Client: The target is the thiamine import ATP-binding protein ThiQ, from an unclassified Marinobacterium.

Target sequence: MSNNLGLQINNLIVSYPDWEYCYDLYVPDQSRVALLGQSGIGKTTLLLAIAGFAPIKSGEVRFNDQVITDQPPEERPVAMLFQEDNLFEHLTIQQNLRLGLDKRQNPDKRIQEAMQELDLLGYLNKMPNQLSGGQRQRIGIIRTLLRPEPIIVLDEPLTGLDSETKQKVLDWIDRQLTEQQKMLIMVTHQRSEAERLRCEIKSV

Starting minibinder: MTAAELYKAIRKAGKDKDKKELRKLEKEFLKVLAEFVKMYDDDGNDDGADEELKIAAFLDAAAVLLKRYLAQ

The predicted pose of the binder on its target:
């Protein structure tokens, strides 16, 4: 396997008016990395930088042979689940899940299967404000994992889920990443979640 | 207004910290989103699928930026 395949964060300085962070990270192609949380401030900033939402002062983000540092979020090969859900409140759950999915890959079938596996099948025609926080979290995870982008970024995705539900979601995520051969970068406070997804735990 | 134009306008208004413009763009975003959902729900063939993915990416990014800029 080539040592240069995957995601490379090289001397990346993210700069805000009052503070800045410097990052170095390598995530091999199709591998999974977890960043275990202390404060979480610097880790969330890194995820935002990978997804194209953070102000880069200097350094490089590279995916395989492409420098993506200057690409805006919509051009990045990255699907991100933010710590706060970003479901579209004026759309049904089905409409939320269809957006960004490749219509050539049977999106309705994939949506129905995911909803059934995560005990949400009856919610397709509901609006986000009709769901509990834990249900909204699972919808956000489904939406992110079904997207076509090769890099999945998850910011504390399982917060607030009970133990049994969490395990179902982790198993489902593991299968999606495996079947679609995707990379994962996840911030979590729970080592067991990282271990269940078979992540290498790294420091930044 | 296209999704790409909307996204760019939101970035500019956010950098300028122009909350009045951001609120106007939020309303425009909802219109563009509704129109795209209607188009996407059409049982069209594979033609235009890549363009639809790009439009969805712009809308997703626009929504993220609106939430972040309006919360500041």
């Amino acid at each position: 396997m080539s040592n240069n395949l995957g995601l490379q964060i090289n001397n990346l300085i993210v700069s805000y008016p009052d503070w800045e962070y410097c990052y170095d990270l390598y995530v091999p192609d199709q591998s999974r990395v977890a960043l275990l949380g202390q404060s979480g401030i610097g880790k969330t900033t890194l995820l935002l930088a990978i997804a194209g939402f953070a102000p880069i002062k200097s350094g490089e983000v590279r995916f395989n042979d492409q420098v993506i540092t200057d690409q805006p979020p919509e051009e990045r090969p990255v699907a991100m689940l933010f710590q706060e859900d970003n479901l579209f409140e004026h759309l049904t759950i089905q409409q939320n899940l269809r957006l960004g999915l490749d219509k050539r890959q049977n999106p309705d079938k994939r949506i129905q299967e995911a909803m059934q596996e995560l005990d949400l099948l009856g919610y397709l025609n509901k609006m986000p404000n009709q769901l509990s926080g834990g249900q909204r979290q699972r919808i956000g995870i489904i939406r992110t994992l079904l997207r076509p982008e090769p890099i999945i970024v998850l910011d504390e995705p399982l917060t607030g889920l009970d133990s049994e539900t969490k395990q179902k979601v982790l198993d489902w995520i593991d299968r999606q990443l495996t079947e679609q051969q995707k990379m994962l970068i996840m911030v979590t406070h729970q080592r067991s979640e990282a271990e269940r997804l078979r992540c290498e735990i790294k420091s930044v | 207004m296209t999704a790409a134009e909307l996204y760019k306008a939101i970035r500019k208004a956010g950098k300028d910290k122009d909350k009045k413009e951001l609120r106007k763009l939020e309303k425009e975003f909802l219109k563009v989103l509704a129109e795209f959902v209607k188009m996407y729900d059409d049982d069209g063939n594979d033609d235009g699928a890549d363009e639809e993915l790009k439009i969805a990416a712009f809308l997703d990014a626009a929504a993220v930026l609106l939430k972040r800029y309006l919360a500041q």

Consultant: All the structures and binding outcomes here are computed predictions, not measurements.

Client: The binder's A56, in helix 3, grazes the target's L99 and G100. Is binding up, down or flat with A56H?

Consultant: Down, by prediction, so the starting design remains the current lead. Histidine rests against both residues and hydrogen-bonds to target R147, while salt bridges shift elsewhere. These contacts don't clearly explain the decline.

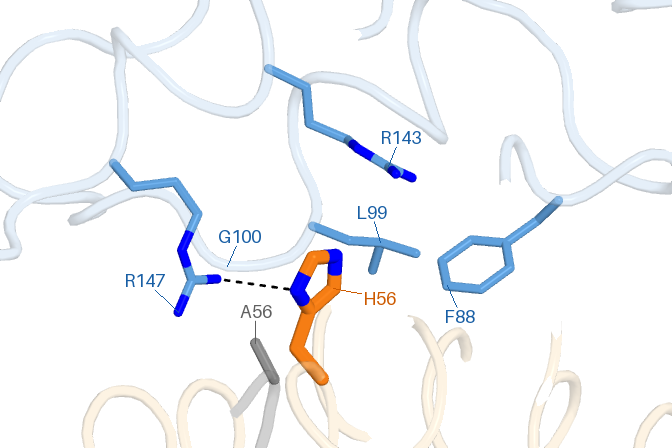
A56H near target L99, G100 and R147, with the old side chain gray, the new one orange and target residues blue. Only one of the repeated predictions is pictured each time, with dashes for its possible hydrogen bonds; some don't hold up in repeat predictions, and the text doesn't count them.

Client: Next door, binder A57 sits against target E74. How would A57L change the interaction?

Consultant: It is predicted to weaken it greatly, so alanine stays. No reliable bound arrangement emerges, leaving no new contacts to read. Possibly leucine is too bulky for this spot.

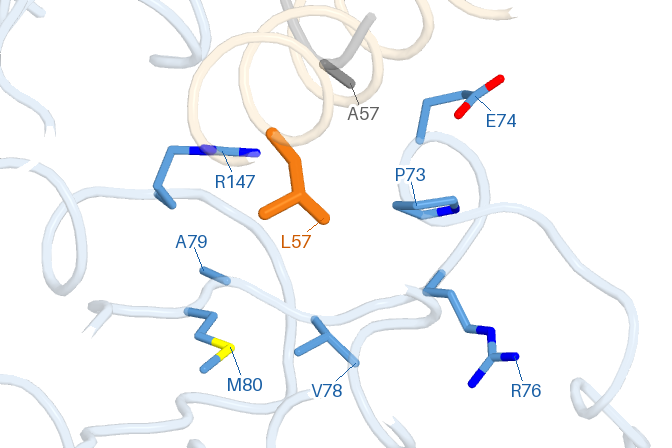
A57L with target P73, E74, R76 and R147.

Client: Binder F58, in helix 3, also touches target E74. True or false: with F58Q, the binder no longer binds as well as the current lead.

Consultant: False; it is predicted to bind better, and F58Q is carried forward. Glutamine keeps the E74 contact, and binder Y7 now reaches target P73. A polar amide probably suits the charged neighbour better than a hydrophobic ring does.

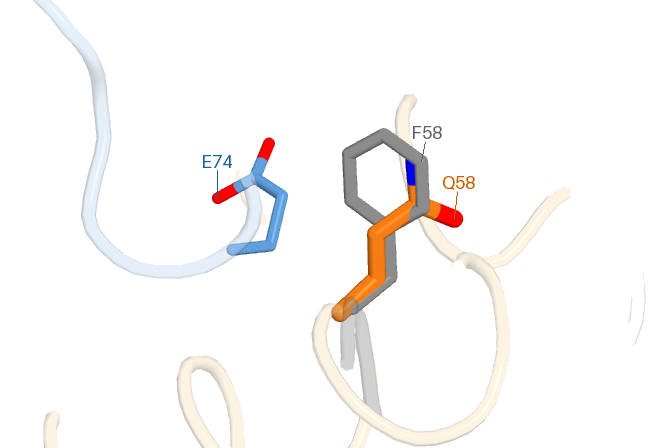
F58Q beside target E74.

Client: In helix 2, binder L33 lies against target F88 and L91. Is L33D a favourable change?

Consultant: No, it is modelled as strongly unfavourable, and leucine stays. Aspartate hydrogen-bonds to target H90 but gives up both hydrophobic contacts. One hydrogen bond is unlikely to repay the lost packing and the cost of placing a charge beside nonpolar side chains.

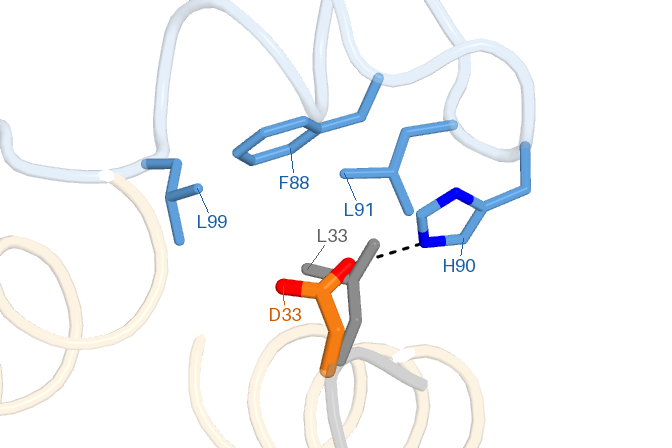
L33D among target F88, H90, L91 and L99.

Client: Binder Y7, in helix 1, touches target P73, while binder V64, in helix 3, meets target F53, F82 and N86. What would you anticipate from Y7F/V64I?

Consultant: Essentially no change in predicted binding, so neither is kept. Phenylalanine still meets P73, and isoleucine holds both aromatic partners while losing N86. These conservative substitutions seem to preserve the main packing.

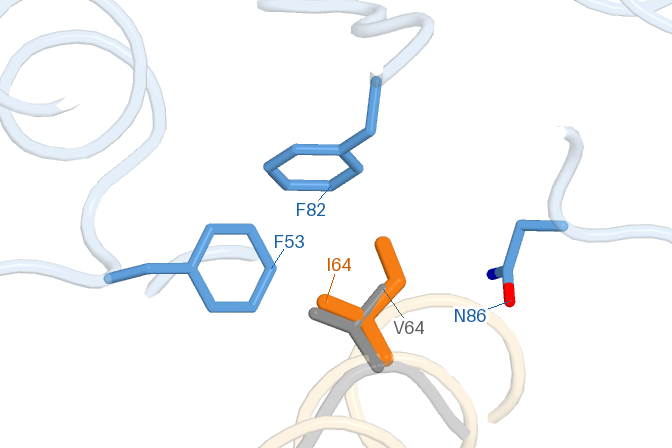
V64I with target F53, F82 and N86.

Client: In binder helix 2, L30 touches target H90, and V37 touches target L91, Q95 and L99. In helix 3, D50 forms a salt bridge with target R104. Up, down or flat for L30R/V37K/D50V?

Consultant: Sharply down in the prediction, and the current lead stands. R30 only skims H90, K37 keeps L91 and Q95 but loses L99, and V50 cannot form the salt bridge. Charge beside the target's leucines may be costly, but this mutant can't separate the three effects.

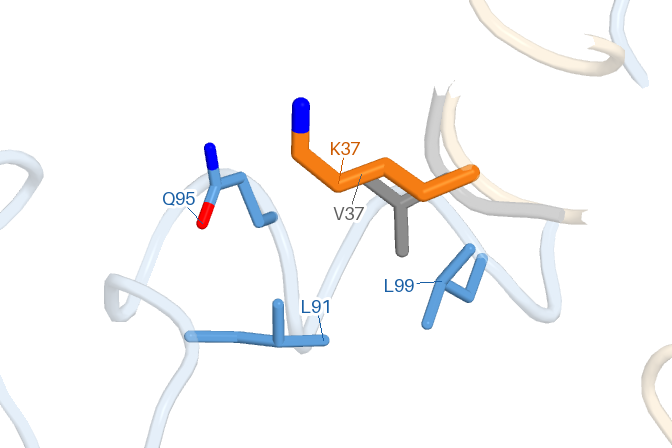
V37K near target L91, Q95 and L99.

Client: Back to binder A56 and its faint contact with target L99 and G100. What would A56L do to the interaction?

Consultant: It is expected to weaken it greatly, and is not kept. Leucine contacts target F88, L99 and G100, but binder D41 loses its salt bridge to target R98, and binder A49 and D50 lose target R104. Accommodating it may shift how this binder sits.

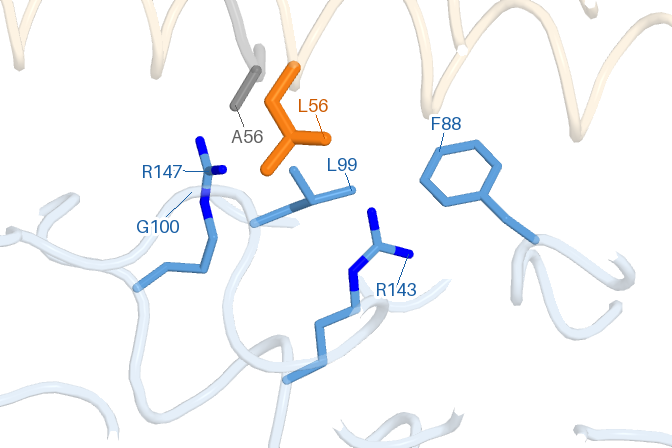
A56L with target F88, L99 and G100.

Client: At that same lightly touching alanine, true or false: A56Q binds less well than the current lead.

Consultant: True, predicted binding is weaker, so the current lead is unchanged. Glutamine lies against target L99 and hydrogen-bonds to its backbone, while binder L53 loses target L101. Here too, a local gain may come at the expense of the surrounding fit.

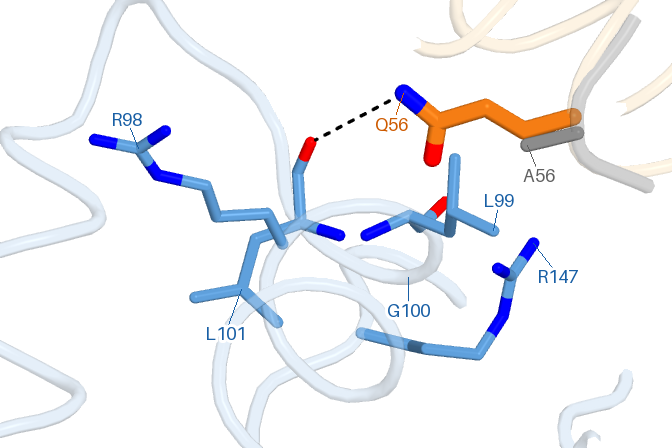
A56Q near target L99, G100 and L101.

Client: Binder A63, in helix 3, touches target F88. Could you say whether A63R is favourable?

Consultant: Yes, it is computed to be favourable, and it joins the current lead. Arginine runs along target N86, L87 and F88 and hydrogen-bonds to the backbone of target D85, a bond binder K67 gives up. Its reach into this loop apparently outweighs having the like charge of target R143 nearby.

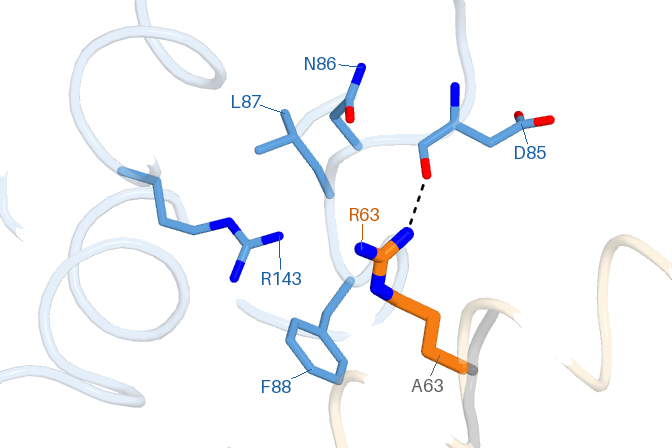
A63R with target D85, N86, L87, F88 and R143.

Client: Binder L33 still rests on target F88 and L91. What outcome would you expect from L33F?

Consultant: A large predicted decline, so leucine stays. The ring contacts target L91 and L99 but leaves F88, and binder V37 loses target L91 and Q95. Since aspartate also fares badly, this position probably needs leucine's shape as well as its hydrophobicity.

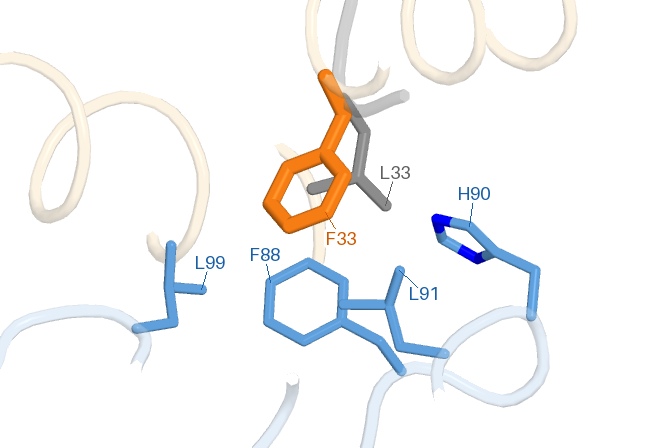
L33F among target F88, H90, L91 and L99.

Client: In helix 3, binder E52 forms a salt bridge with target K103, and binder A56 now rests on target L99. Does E52L/A56H send binding up, down or leave it flat?

Consultant: Up, by prediction, and both are carried forward. L52 only brushes K103, while H56 nestles against target L99, G100 and R147, and binder Y40 gains L99. A56H alone is unfavourable in the starting design, so either E52L supplies the gain or histidine fits better alongside the other substitutions. No mutant settles which.

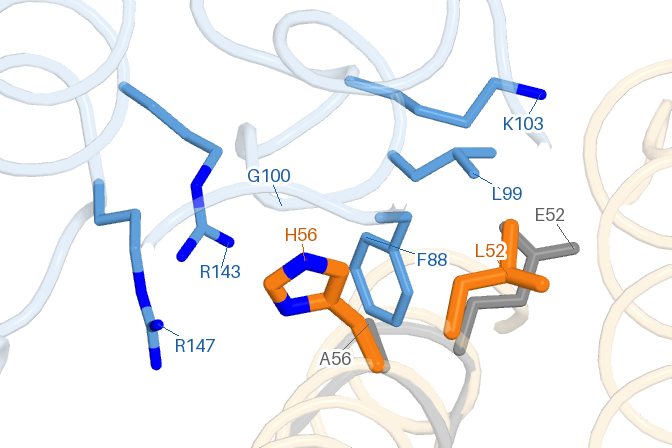
E52L/A56H with target L99, G100, K103 and R147.

Client: Binder Y7 now touches target P73 and E74. Binder Y40, in helix 2, contacts target R98, L99 and K103 and hydrogen-bonds to the R98 backbone. In the binder's loop, D43 has a salt bridge and a backbone hydrogen bond to K103. How would Y7L/Y40W/D43A change the interaction?

Consultant: It is predicted to strengthen it, and this mutant becomes the current lead. L7 keeps only E74, which gains a salt bridge from binder R11. W40 loses the bond to R98 but extends its packing to target P107, and both W40 and A43 retain backbone hydrogen bonds to K103. The broader ring may help, though no single substitution can take the credit.

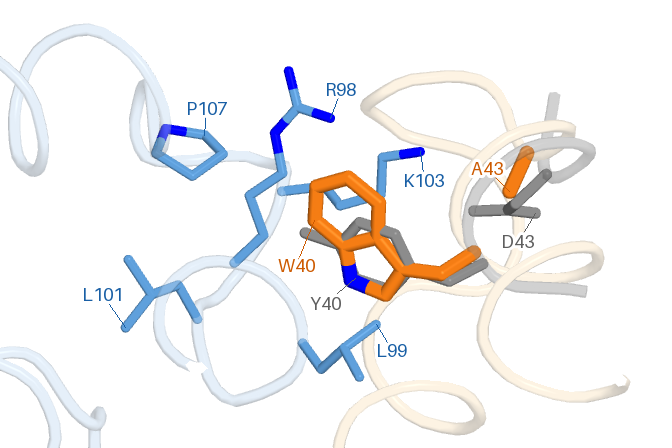
Y40W/D43A near target R98, L99, K103 and P107.

Client: Binder D50 still pairs with target R104. True or false: D50A no longer binds as well as the current lead.

Consultant: False; it is predicted to bind about as well, and D50 stays. Alanine makes no lasting target contact, so the salt bridge seems dispensable, perhaps because water competes for those charges. That points to the helix 2 substitutions as the likelier trouble in L30R/V37K/D50V, although valine is not tested alone.

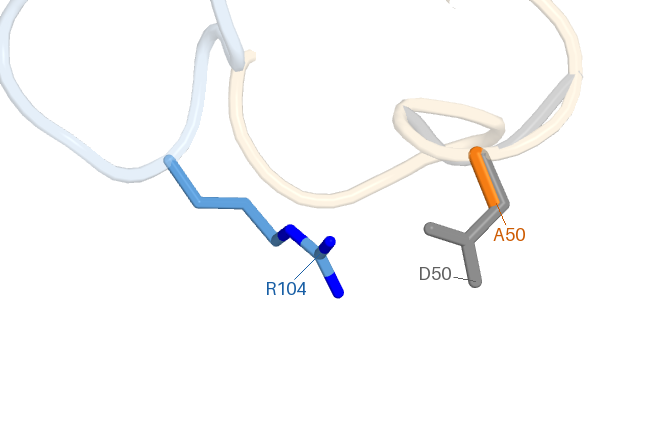
D50A beside target R104.

Client: Binder R63 lies along the target loop from D85 to F88. Is R63Q favourable for binding?

Consultant: Neutral in the prediction, so arginine is retained. Glutamine touches target N86 and F88 and hydrogen-bonds to the N86 side chain and the N86 and L87 backbone. Reach and hydrogen bonding therefore seem to matter more here than positive charge.

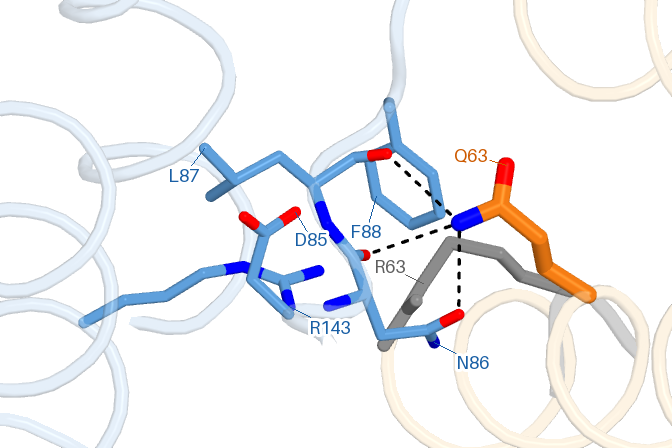
R63Q with target D85, N86, L87 and F88.

Client: D46, in the binder's loop, hardly reaches target R104. What would you anticipate from D46F?

Consultant: Essentially no change in computed binding, and it is not adopted. Phenylalanine does settle against R104, but an added contact there appears to be worth little.

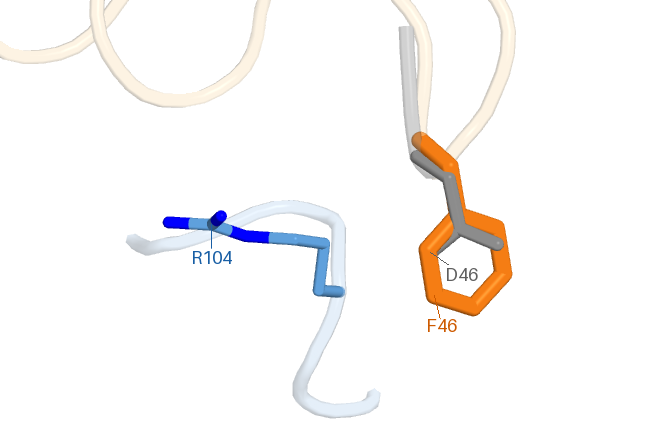
D46F beside target R104.

Client: Which design is best overall?

Consultant: The one carrying Y7L/Y40W/D43A/E52L/A56H/F58Q/A63R. It is predicted to bind far better than the start, with a confidently modelled interface.

Its sequence: MTAAELLKAIRKAGKDKDKKELRKLEKEFLKVLAEFVKMWDDAGNDDGADELLKIHAQLDAARVLLKRYLAQ

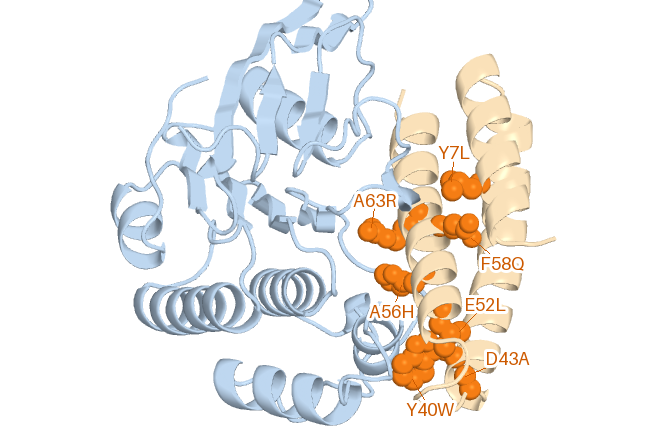
The whole final complex, with the target pale blue, the binder pale orange and side chains that differ from the start as orange spheres.

Client: What does this target want from a binder?

Consultant: The predictions favour well-fitted hydrophobic side chains against target F88, L91 and L99, supplied by binder F29, L33, F36, V37 and W40 in helix 2. Leucine is clearly preferred among the residues tried at 33. In helix 3, binder V64 and L65 cover target F53, and isoleucine appears tolerable at 64.

Elsewhere on that helix, they favour a small residue at 57, glutamine over phenylalanine at 58, and a long hydrogen-bonding side chain, arginine or glutamine, at 63. Binder D60 pairs with target R143 and R147, though no mutant tests it. Binder L52 with H56, and L7 with W40 and A43, are supported only as groups.

They disfavour aspartate or phenylalanine at binder position 33, leucine at 57, and the L30R/V37K/D50V combination. Position 56 needs care, since every enlargement made on its own lowers predicted binding despite adding local contacts. Gaining or losing a contact with target R104 from binder position 46 or 50 makes little predicted difference.